The target is an HTH arsR-type domain-containing protein from Candidatus Uhrbacteria, possibly a single domain of it.

Target sequence: MLTEKELRENRKLFNGNDAHIVSMFKALNEINRYRILCILTKNPNLSVGDIAEILNISLSLASQHIKVLTQCRLLQKVRAGKKVMSQLEQDNPFVQAIVQVIQHAQKMT

Starting minibinder sequence: SNSPETVRAARELLRESERALRRLERELEERRRRGIDDDETREIEETIRGARFFIKALRDYLRSAEAAS

A model of the two together, with the target as the first chain:
């Protein structure tokens, strides 16, 4: 019989990983969000305005995409003076793997 | 970089992604068998497309990283 701790650990592995993975599938199935990740692998810190300008999309749309990527824990917000910057969560080894996958795909282009 | 830690994380991510994809495919098959074609079914279809793209990219990376070691 599993202990309460072991039951919690099994639930976390099953539910947390599946939900995170499904949200990443949804996030990556949108071209602007994929392009944001591509840009950030090459330019480690960008504001919402920088991203909107590079992608030629509205500030509002860029903000919505960044919010989705932050909720998926692919991006984090960092304050630089009065500006808020977006950067990849590179301390996370799963985010590092995603960065390497993206960079590998870019070399194939 | 291609650190052992990054490659291990990519392999685990691939295993989890393949498992999640199989669940999504099973759910889609069940909905189609029951004749369900609603917004949720279309969302599952879109998610499966994203999953296949991501899994392909993971496999390509791992093939390259493992060949170089």
């Amino acid at each position: 019989m599993l202990t309460e701790k072991e039951l919690r650990e099994n639930r976390k592995l099953f539910n947390g990983n599946d939900a995170h993975i499904v949200s990443m599938f949804k996030a990556l199935n949108e071209i602007n969000r994929y392009r944001i990740l591509c840009i950030l692998t090459k330019n480690p810190n960008l504001s919402v305005g920088d991203i909107a300008e590079i992608l030629n999309i509205s500030l509002s749309l860029a903000s919505q995409h960044i919010k989705v990527l932050t909720q998926c824990r692919l991006l984090q917000k960092v304050r630089a003076g009065k500006k808020v910057m977006s950067q990849l969560e590179q301390d996370n080894p799963f985010v590092q793997a995603i960065v390497q996958v993206i960079q590998h795909a870019q070399k194939m282009t | 970089s291609n650190s052992p830690e990054t490659v291990r994380a990519a392999r685990e991510l691939l295993r989890e992604s393949e498992r999640a994809l199989r669940r999504l495919e099973r759910e889609l098959e069940e909905r189609r068998r029951r004749g369900i074609d609603d917004d949720e079914t279309r969302e599952i279809e879109e998610t499966i497309r994203g999953a296949r793209f991501f899994i392909k990219a993971l496999r390509d990376y791992l093939r390259s990283a493992e060949a170089a070691s």

All structures and binding effects described here are inferred by computation, not observed in experiments.

How would the binder mutations S1L and A9M change predicted engagement with the target?

Result: They are predicted to weaken it, so the starting design remains the parent sequence, the best so far. Binder position 1 still grazes target Q100, and M9, in the first helix, rests against target P93 and F94 as A9 does. These contacts do not explain the loss.

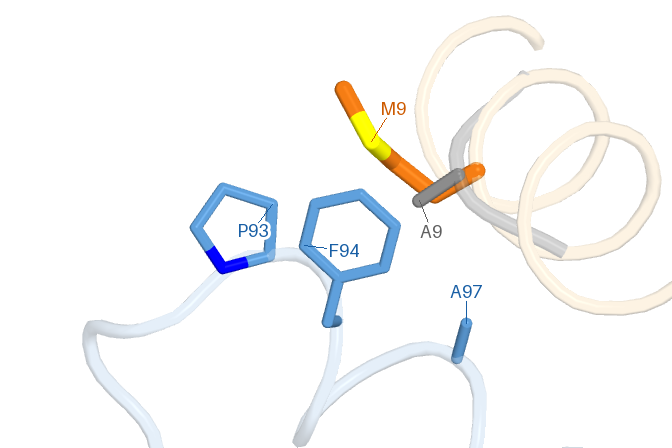
A9M beside target P93, F94 and A97, with the old side chain gray, the new one orange and target residues blue. Throughout, dashed lines are the polar contacts of just the one model drawn; the text goes by what most predictions agree on, which may be fewer bonds.

Is the A10I/E43G mutant predicted to bind less well than the parent sequence?

Result: Yes, far weaker binding is predicted, and the mutant cannot be placed reliably on the target. Binder A10 lies just within reach of target A97, where isoleucine may be too bulky. Glycine removes the salt bridge from E43 to target K26 and may loosen the binder's second helix.

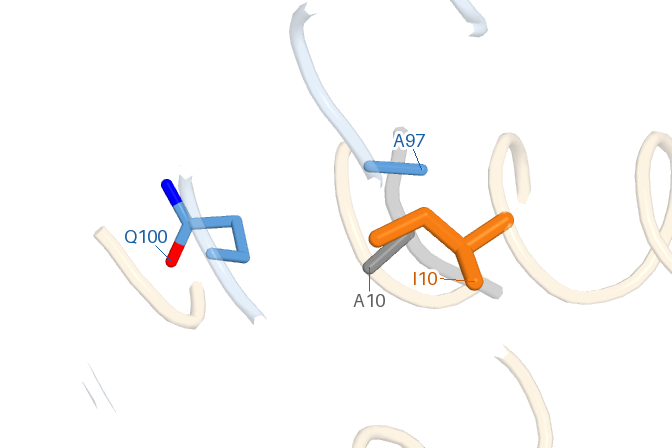
A10I with target A97 and Q100.

True or false: the E46K/G50D/A51L mutant would outperform the parent sequence in predicted binding.

Result: False, it is predicted to do far worse, with no dependable binding arrangement. In the parent's second helix, E46 makes a backbone hydrogen bond with target N29, G50 skims target F25 and N29, and A51 meets F25. A charge or extra bulk may fit poorly so close to that aromatic ring.

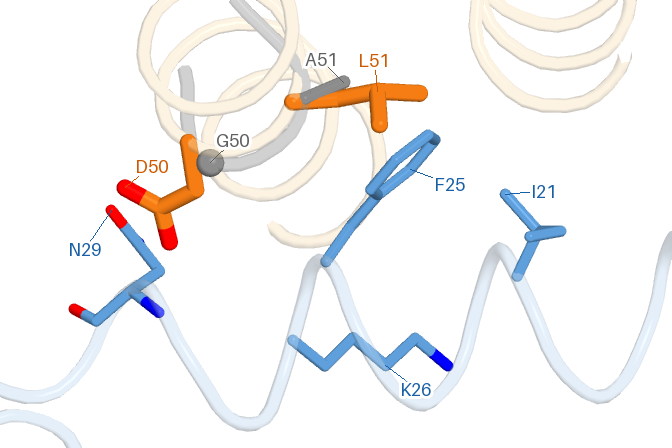
G50D and A51L overlaid on the parent's pose, with target I21, F25, K26 and N29.

Does the S17R/L21F/T47R mutant retain less predicted affinity than the parent sequence?

Result: Yes, much less, and its position on the target is uncertain. Binder S17 and T47 lie against target F25, while L21 brushes it. The larger replacements could crowd that ring, and R47 may also be repelled by target K26, which T47 touches.

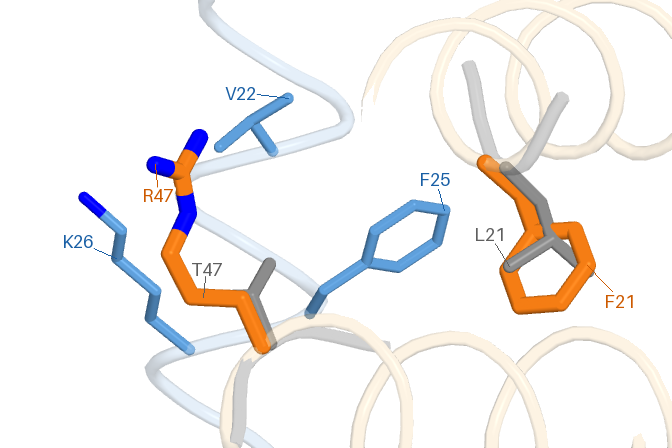
T47R and L21F overlaid on the parent's pose, with target V22, F25 and K26.

How would E16L and G50A change predicted engagement with the target?

Result: They strengthen predicted engagement, and this mutant becomes the parent sequence. Binder L16 keeps the contact E16 makes with target I21 and also reaches F14, plausibly suiting these nonpolar neighbours better than a carboxylate does. The methyl of A50 settles against target F25 and N29, which glycine only skims. The pair gains despite losing the backbone hydrogen bond between binder E46 and target N29.

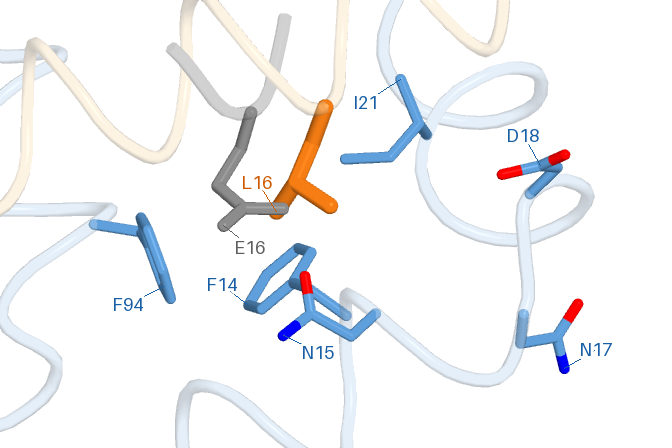
E16L with target F14, D18, I21 and F94.

Is the E43D/S64A mutant expected to bind less well than the parent sequence?

Result: No, comparable binding is expected, and the parent stays. Binder E43 leans on target K26, whereas the shorter D43 forms a salt bridge with it, so either acid seems acceptable. Position 64 only grazes target H104 as serine or alanine.

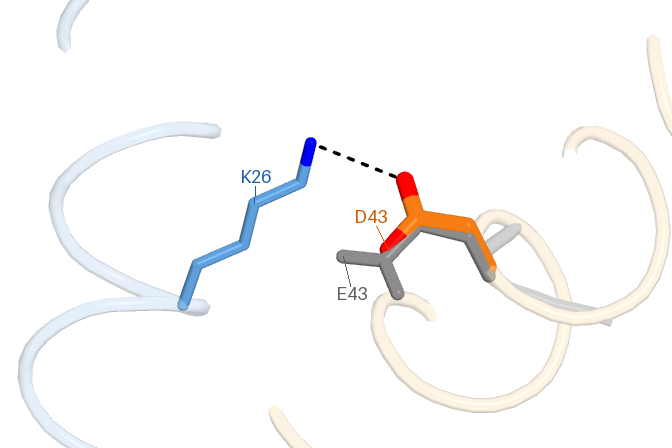
E43D by target K26, with the old binder overlaid on the new pose.

True or false: the E5S/L13Q/Y61M mutant would outperform the parent sequence in predicted binding.

Result: False, it is expected to fall far short. Binder Q13 keeps target F94 but trades I98 for A97, M61 loses the tyrosine's contact with target V101, and S5 gives up a faint touch on target M1 and L2. The binder shifts, and its residues 6, 9 and 12 lose target A97, P93 and F94, respectively. A polar amide probably suits the greasy site around position 13 poorly.

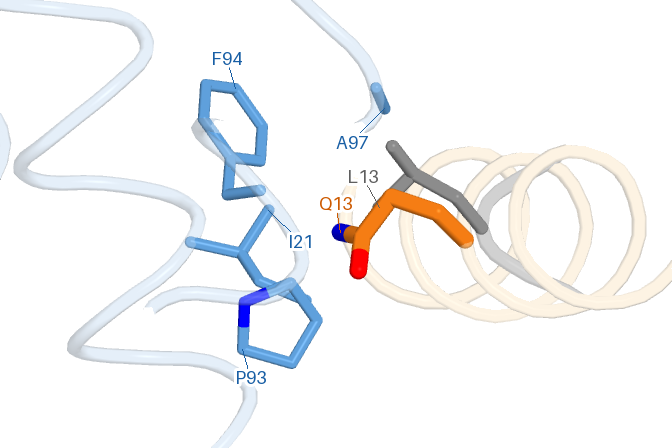
L13Q by target I21, P93, F94 and A97, with the old binder overlaid on the new pose.

Does the T6V/F54L mutant retain less predicted affinity than the parent sequence?

Result: Yes, it is predicted to retain less. Binder F54, in the second helix, spans target M24, F25, L28 and I98, but leucine reaches only F25, suggesting an underfilled hydrophobic pocket. V6 keeps target Q100 and exchanges A97 for Q96, and a backbone hydrogen bond between binder S1 and Q100 disappears.

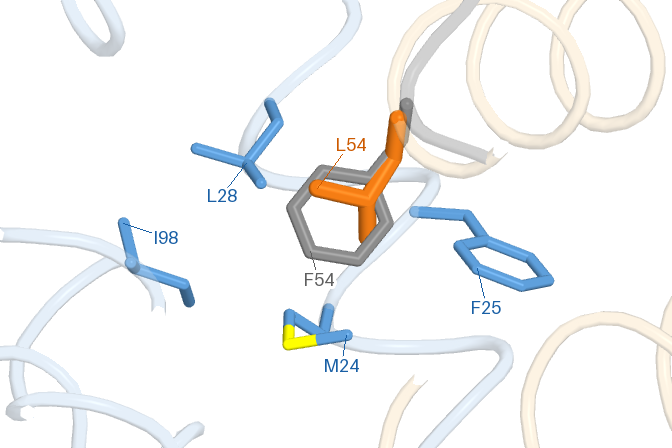
F54L with target M24, F25, L28 and I98.

How would L13R and D60P change predicted engagement with the target?

Result: They greatly weaken predicted engagement, leaving no trustworthy model of the complex. Arginine brings a charge to where binder L13 meets nonpolar target F94 and I98. D60 merely brushes target H104, but proline lacks the backbone NH that a helix needs and could distort the second helix. Either might be responsible.

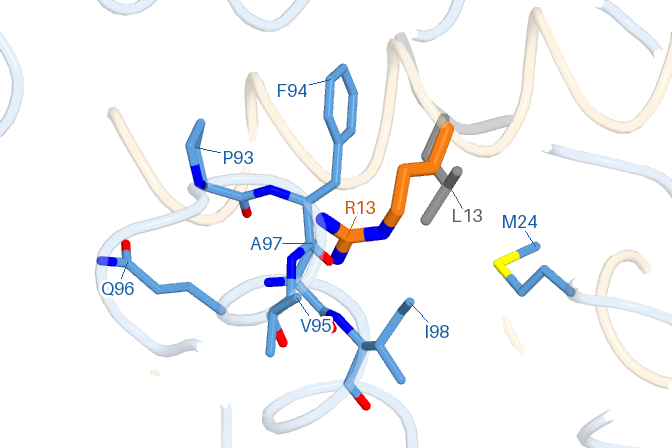
L13R overlaid on the parent's pose, with target M24, F94, A97 and I98.

Is the R15N/R19Y mutant predicted to bind less well than the parent sequence?

Result: Yes, far weaker binding is predicted. Binder position 15 has no lasting target contact either way, but R19 forms a salt bridge with target D18, which tyrosine gives up to lie against target L13. Binder S1, T6 and A20 also lose their links to target Q100, A97 and F25, respectively. The charge pair may help position the first helix.

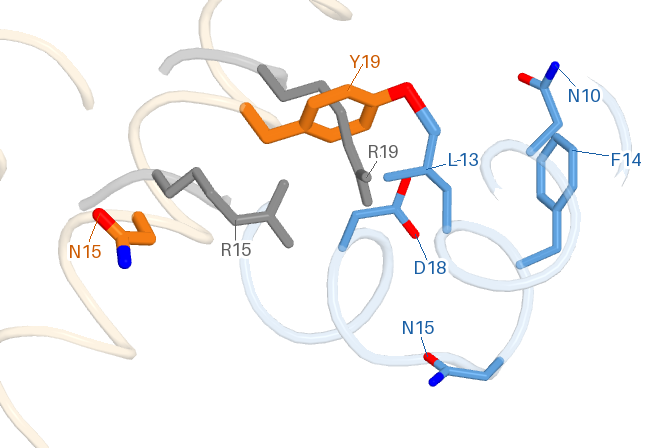
R19Y and R15N with target L13, F14 and D18.

True or false: the L13F/R19F mutant would outperform the parent sequence in predicted binding.

Result: False, it is predicted to do much worse. Binder F13 adds target I21, M24 and A97 to leucine's partners, while F19 swaps the salt bridge with target D18 for contact with F14. Meanwhile, binder T6, E12 and A20 lose target A97, F94 and F25, respectively. The missing bridge may again be costly, or the ring at 13 may wedge its neighbours away.

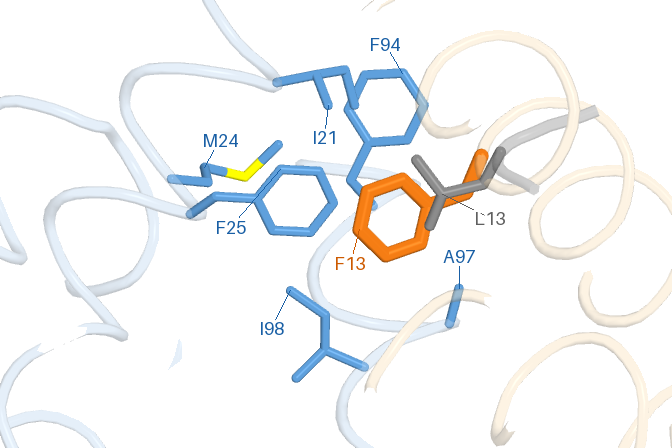
L13F with target I21, M24, F25, F94, A97 and I98.

Does the E5L/A9V/L24K mutant retain less predicted affinity than the parent sequence?

Result: Yes, far less, and no convincing placement emerges. Lysine puts a charge where binder L24 covers target V22 and F25, and branched valine may crowd the spot where A9 meets target P93. E5 only skims target M1 and L2, so its contacts offer little explanation.

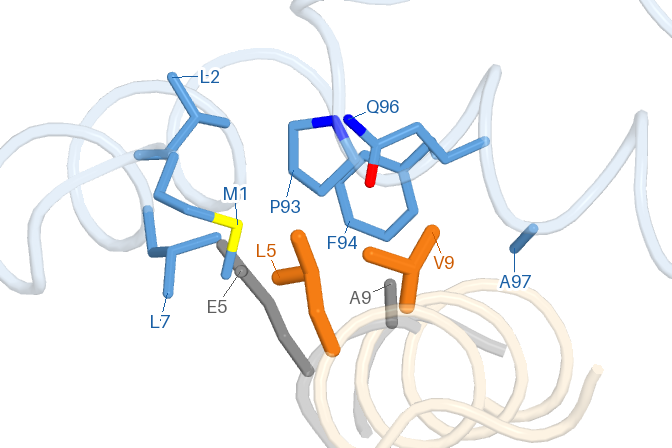
A9V and E5L overlaid on the parent's pose, with target M1, L2, P93 and F94.

How would E5D and L58M change predicted engagement with the target?

Result: They leave predicted engagement about unchanged, and the parent stays. Binder M58 rests on target V101 as leucine does, a similar nonpolar match, while D5 drops a marginal contact. Binder F54 gains target Y34, while T6 loses target A97 and both A20 and L24 lose target F25, so such losses need not be costly.

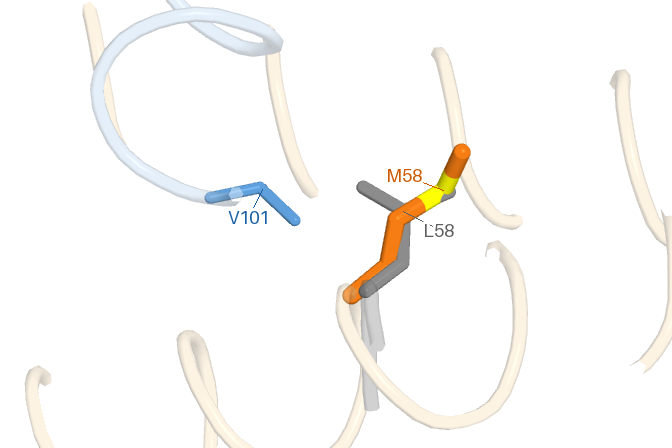
L58M with target V101.

Is the F54N/A57E mutant expected to bind less well than the parent sequence?

Result: Yes, much weaker binding is expected, with no reliable bound arrangement. Small, polar asparagine replaces the binder ring that lies among target M24, F25, L28 and I98, and glutamate adds a charge where A57 grazes target V101. Both plausibly mismatch this hydrophobic surface.

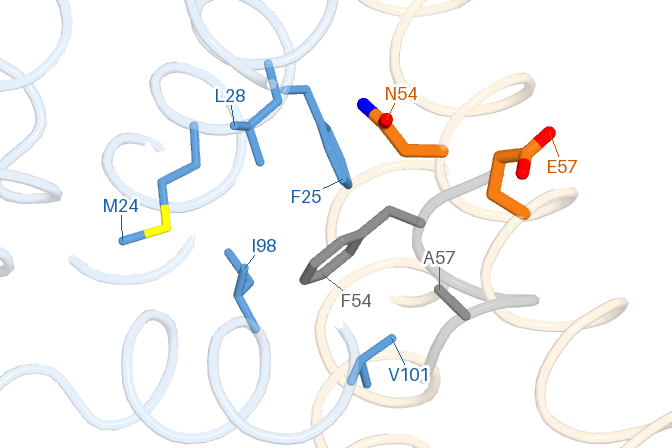
F54N and A57E with target M24, F25, L28, I98 and V101.

True or false: the T6I/R32E/A51G mutant would outperform the parent sequence in predicted binding.

Result: True, it is predicted to outperform it, and it becomes the parent sequence. Binder I6 keeps target A97 and Q100 and adds Q96, perhaps covering this helical surface better than the smaller threonine or valine. G51 has only a light touch on target F25, where alanine sits firmly, and position 32 stays clear of the target. No mutation can be credited alone.

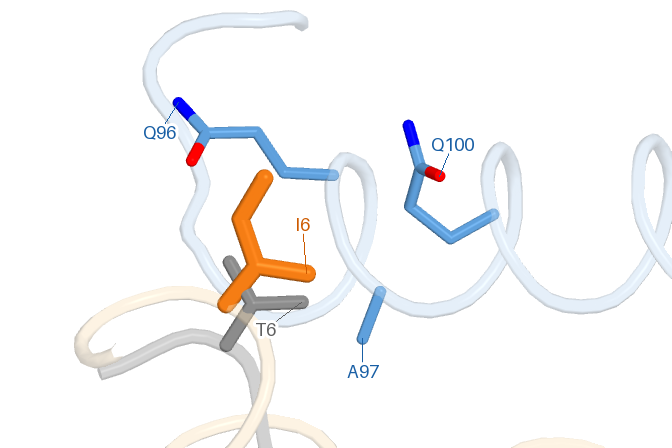
T6I with target Q96, A97 and Q100.

Does the A20E/Y61W mutant retain less predicted affinity than the parent sequence?

Result: No, it is predicted to hold more, and it becomes the parent sequence. Binder A20 touches target I21, whereas E20 stretches across V22, F25 and K26, whose positive charge may suit it. W61 keeps target Q100, V101 and H104, offering them a broader ring. The binder shifts: L16 gains target D18, while I6, L13 and L24 lose target Q100, F94 and V22, respectively. The gain comes despite like charges approaching, binder E12 near target D18 and binder R23 near target K26.

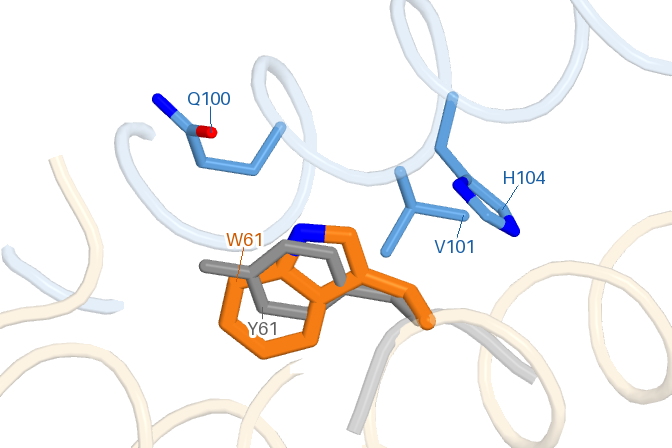
Y61W with target Q100, V101 and H104.

How would P4A and E20L change predicted engagement with the target?

Result: They sharply weaken predicted engagement. Binder position 4 stays off the target. L20 keeps target V22 and F25 but leaves K26 for target L13 and I21. The binder moves, bringing T47 and A50 onto target F25, parting L16 from target D18 and separating the like charges. These contacts do not readily explain the drop, though the acid near target K26 may matter.

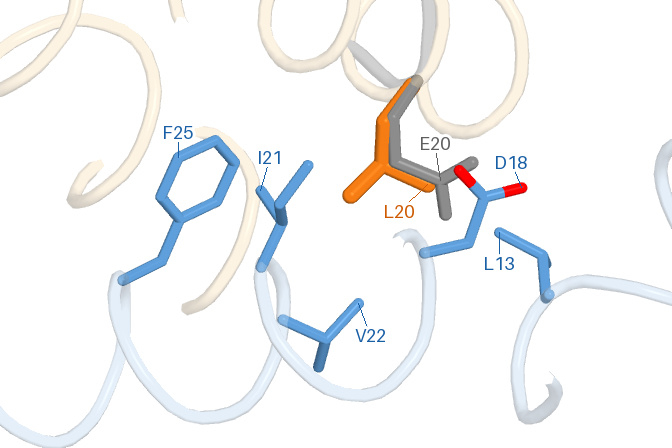
E20L by target L13, I21, V22 and F25, with the old binder overlaid on the new pose.

Is the L13Y/L16A/E20R mutant predicted to bind less well than the parent sequence?

Result: Yes, far weaker binding is predicted, and the mutant finds no well-defined position. Tyrosine adds bulk and a hydroxyl where binder L13 meets target I98, alanine shortens the side chain lying against target D18 and I21, and arginine reverses the charge beside target K26. Any of these could unsettle the first helix.

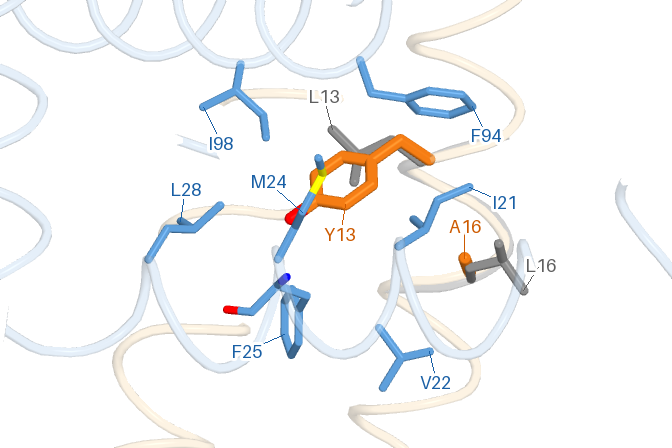
L13Y and L16A overlaid on the parent's pose, with target I21, F25, F94 and I98.

True or false: the E12Q/A50G mutant would outperform the parent sequence in predicted binding.

Result: False, the two are predicted to roughly tie, so the parent stays. Binder Q12 keeps target F94, adds I21 and removes the like-charge pairing with D18, while G50 loosens contact with target N29. Binder F54 gains target I98, but binder E46 nears the similarly charged target E30. The effects may cancel, or each may be small.

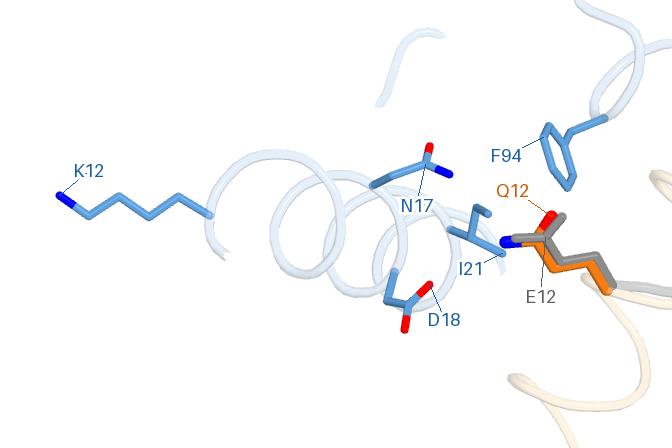
E12Q with target D18, I21 and F94.

The best design overall carries T6I, E16L, A20E, R32E, G50A, A51G and Y61W. It is predicted to bind far better than the start, with a confidently modelled interface.

Final sequence: SNSPEIVRAARELLRLSERELRRLERELEERERRGIDDDETREIEETIRAGRFFIKALRDWLRSAEAAS

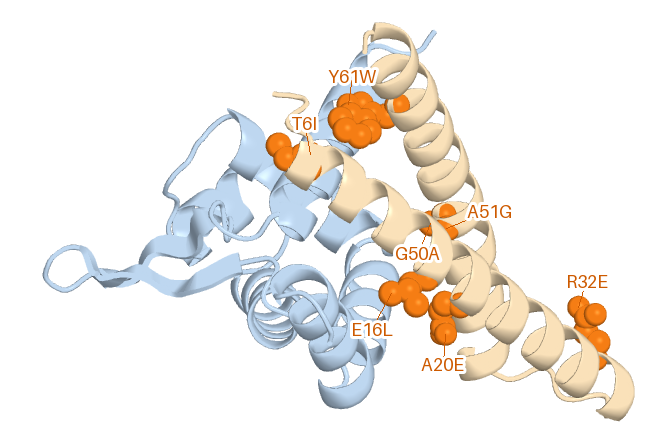
The final complex, with the target pale blue, the binder pale orange and side chains that differ from the start as orange spheres.

The predictions favor a largely hydrophobic face built from both binder helices, although mutations come in groups and individual roles remain inferences. On the first helix, they favor isoleucine at 6 against target Q96 and A97, alanine at 9 against P93 and F94, and leucines at 13 and 16 against I98 and I21. Charged residues complement these: binder R19 pairs with target D18, and binder E20 lies across target V22, F25 and K26.

On the second helix, the predictions favor small residues at 50 and 51, phenylalanine at 54 against target F25, L28 and V101, leucine or methionine at 58 against V101, and tryptophan at 61 against Q100, V101 and H104. Binder F53, I55 and D60 add contacts with target A105, F25 and H104, respectively, the last including a hydrogen bond.

The changes to avoid, judging by these predictions, are shrinking binder F54, making position 13 polar or aromatic, replacing R19 with an aromatic ring, giving up the acid at 20, putting proline inside the second helix, and adding bulk or charge at 17, 47, 50 or 51 around target F25.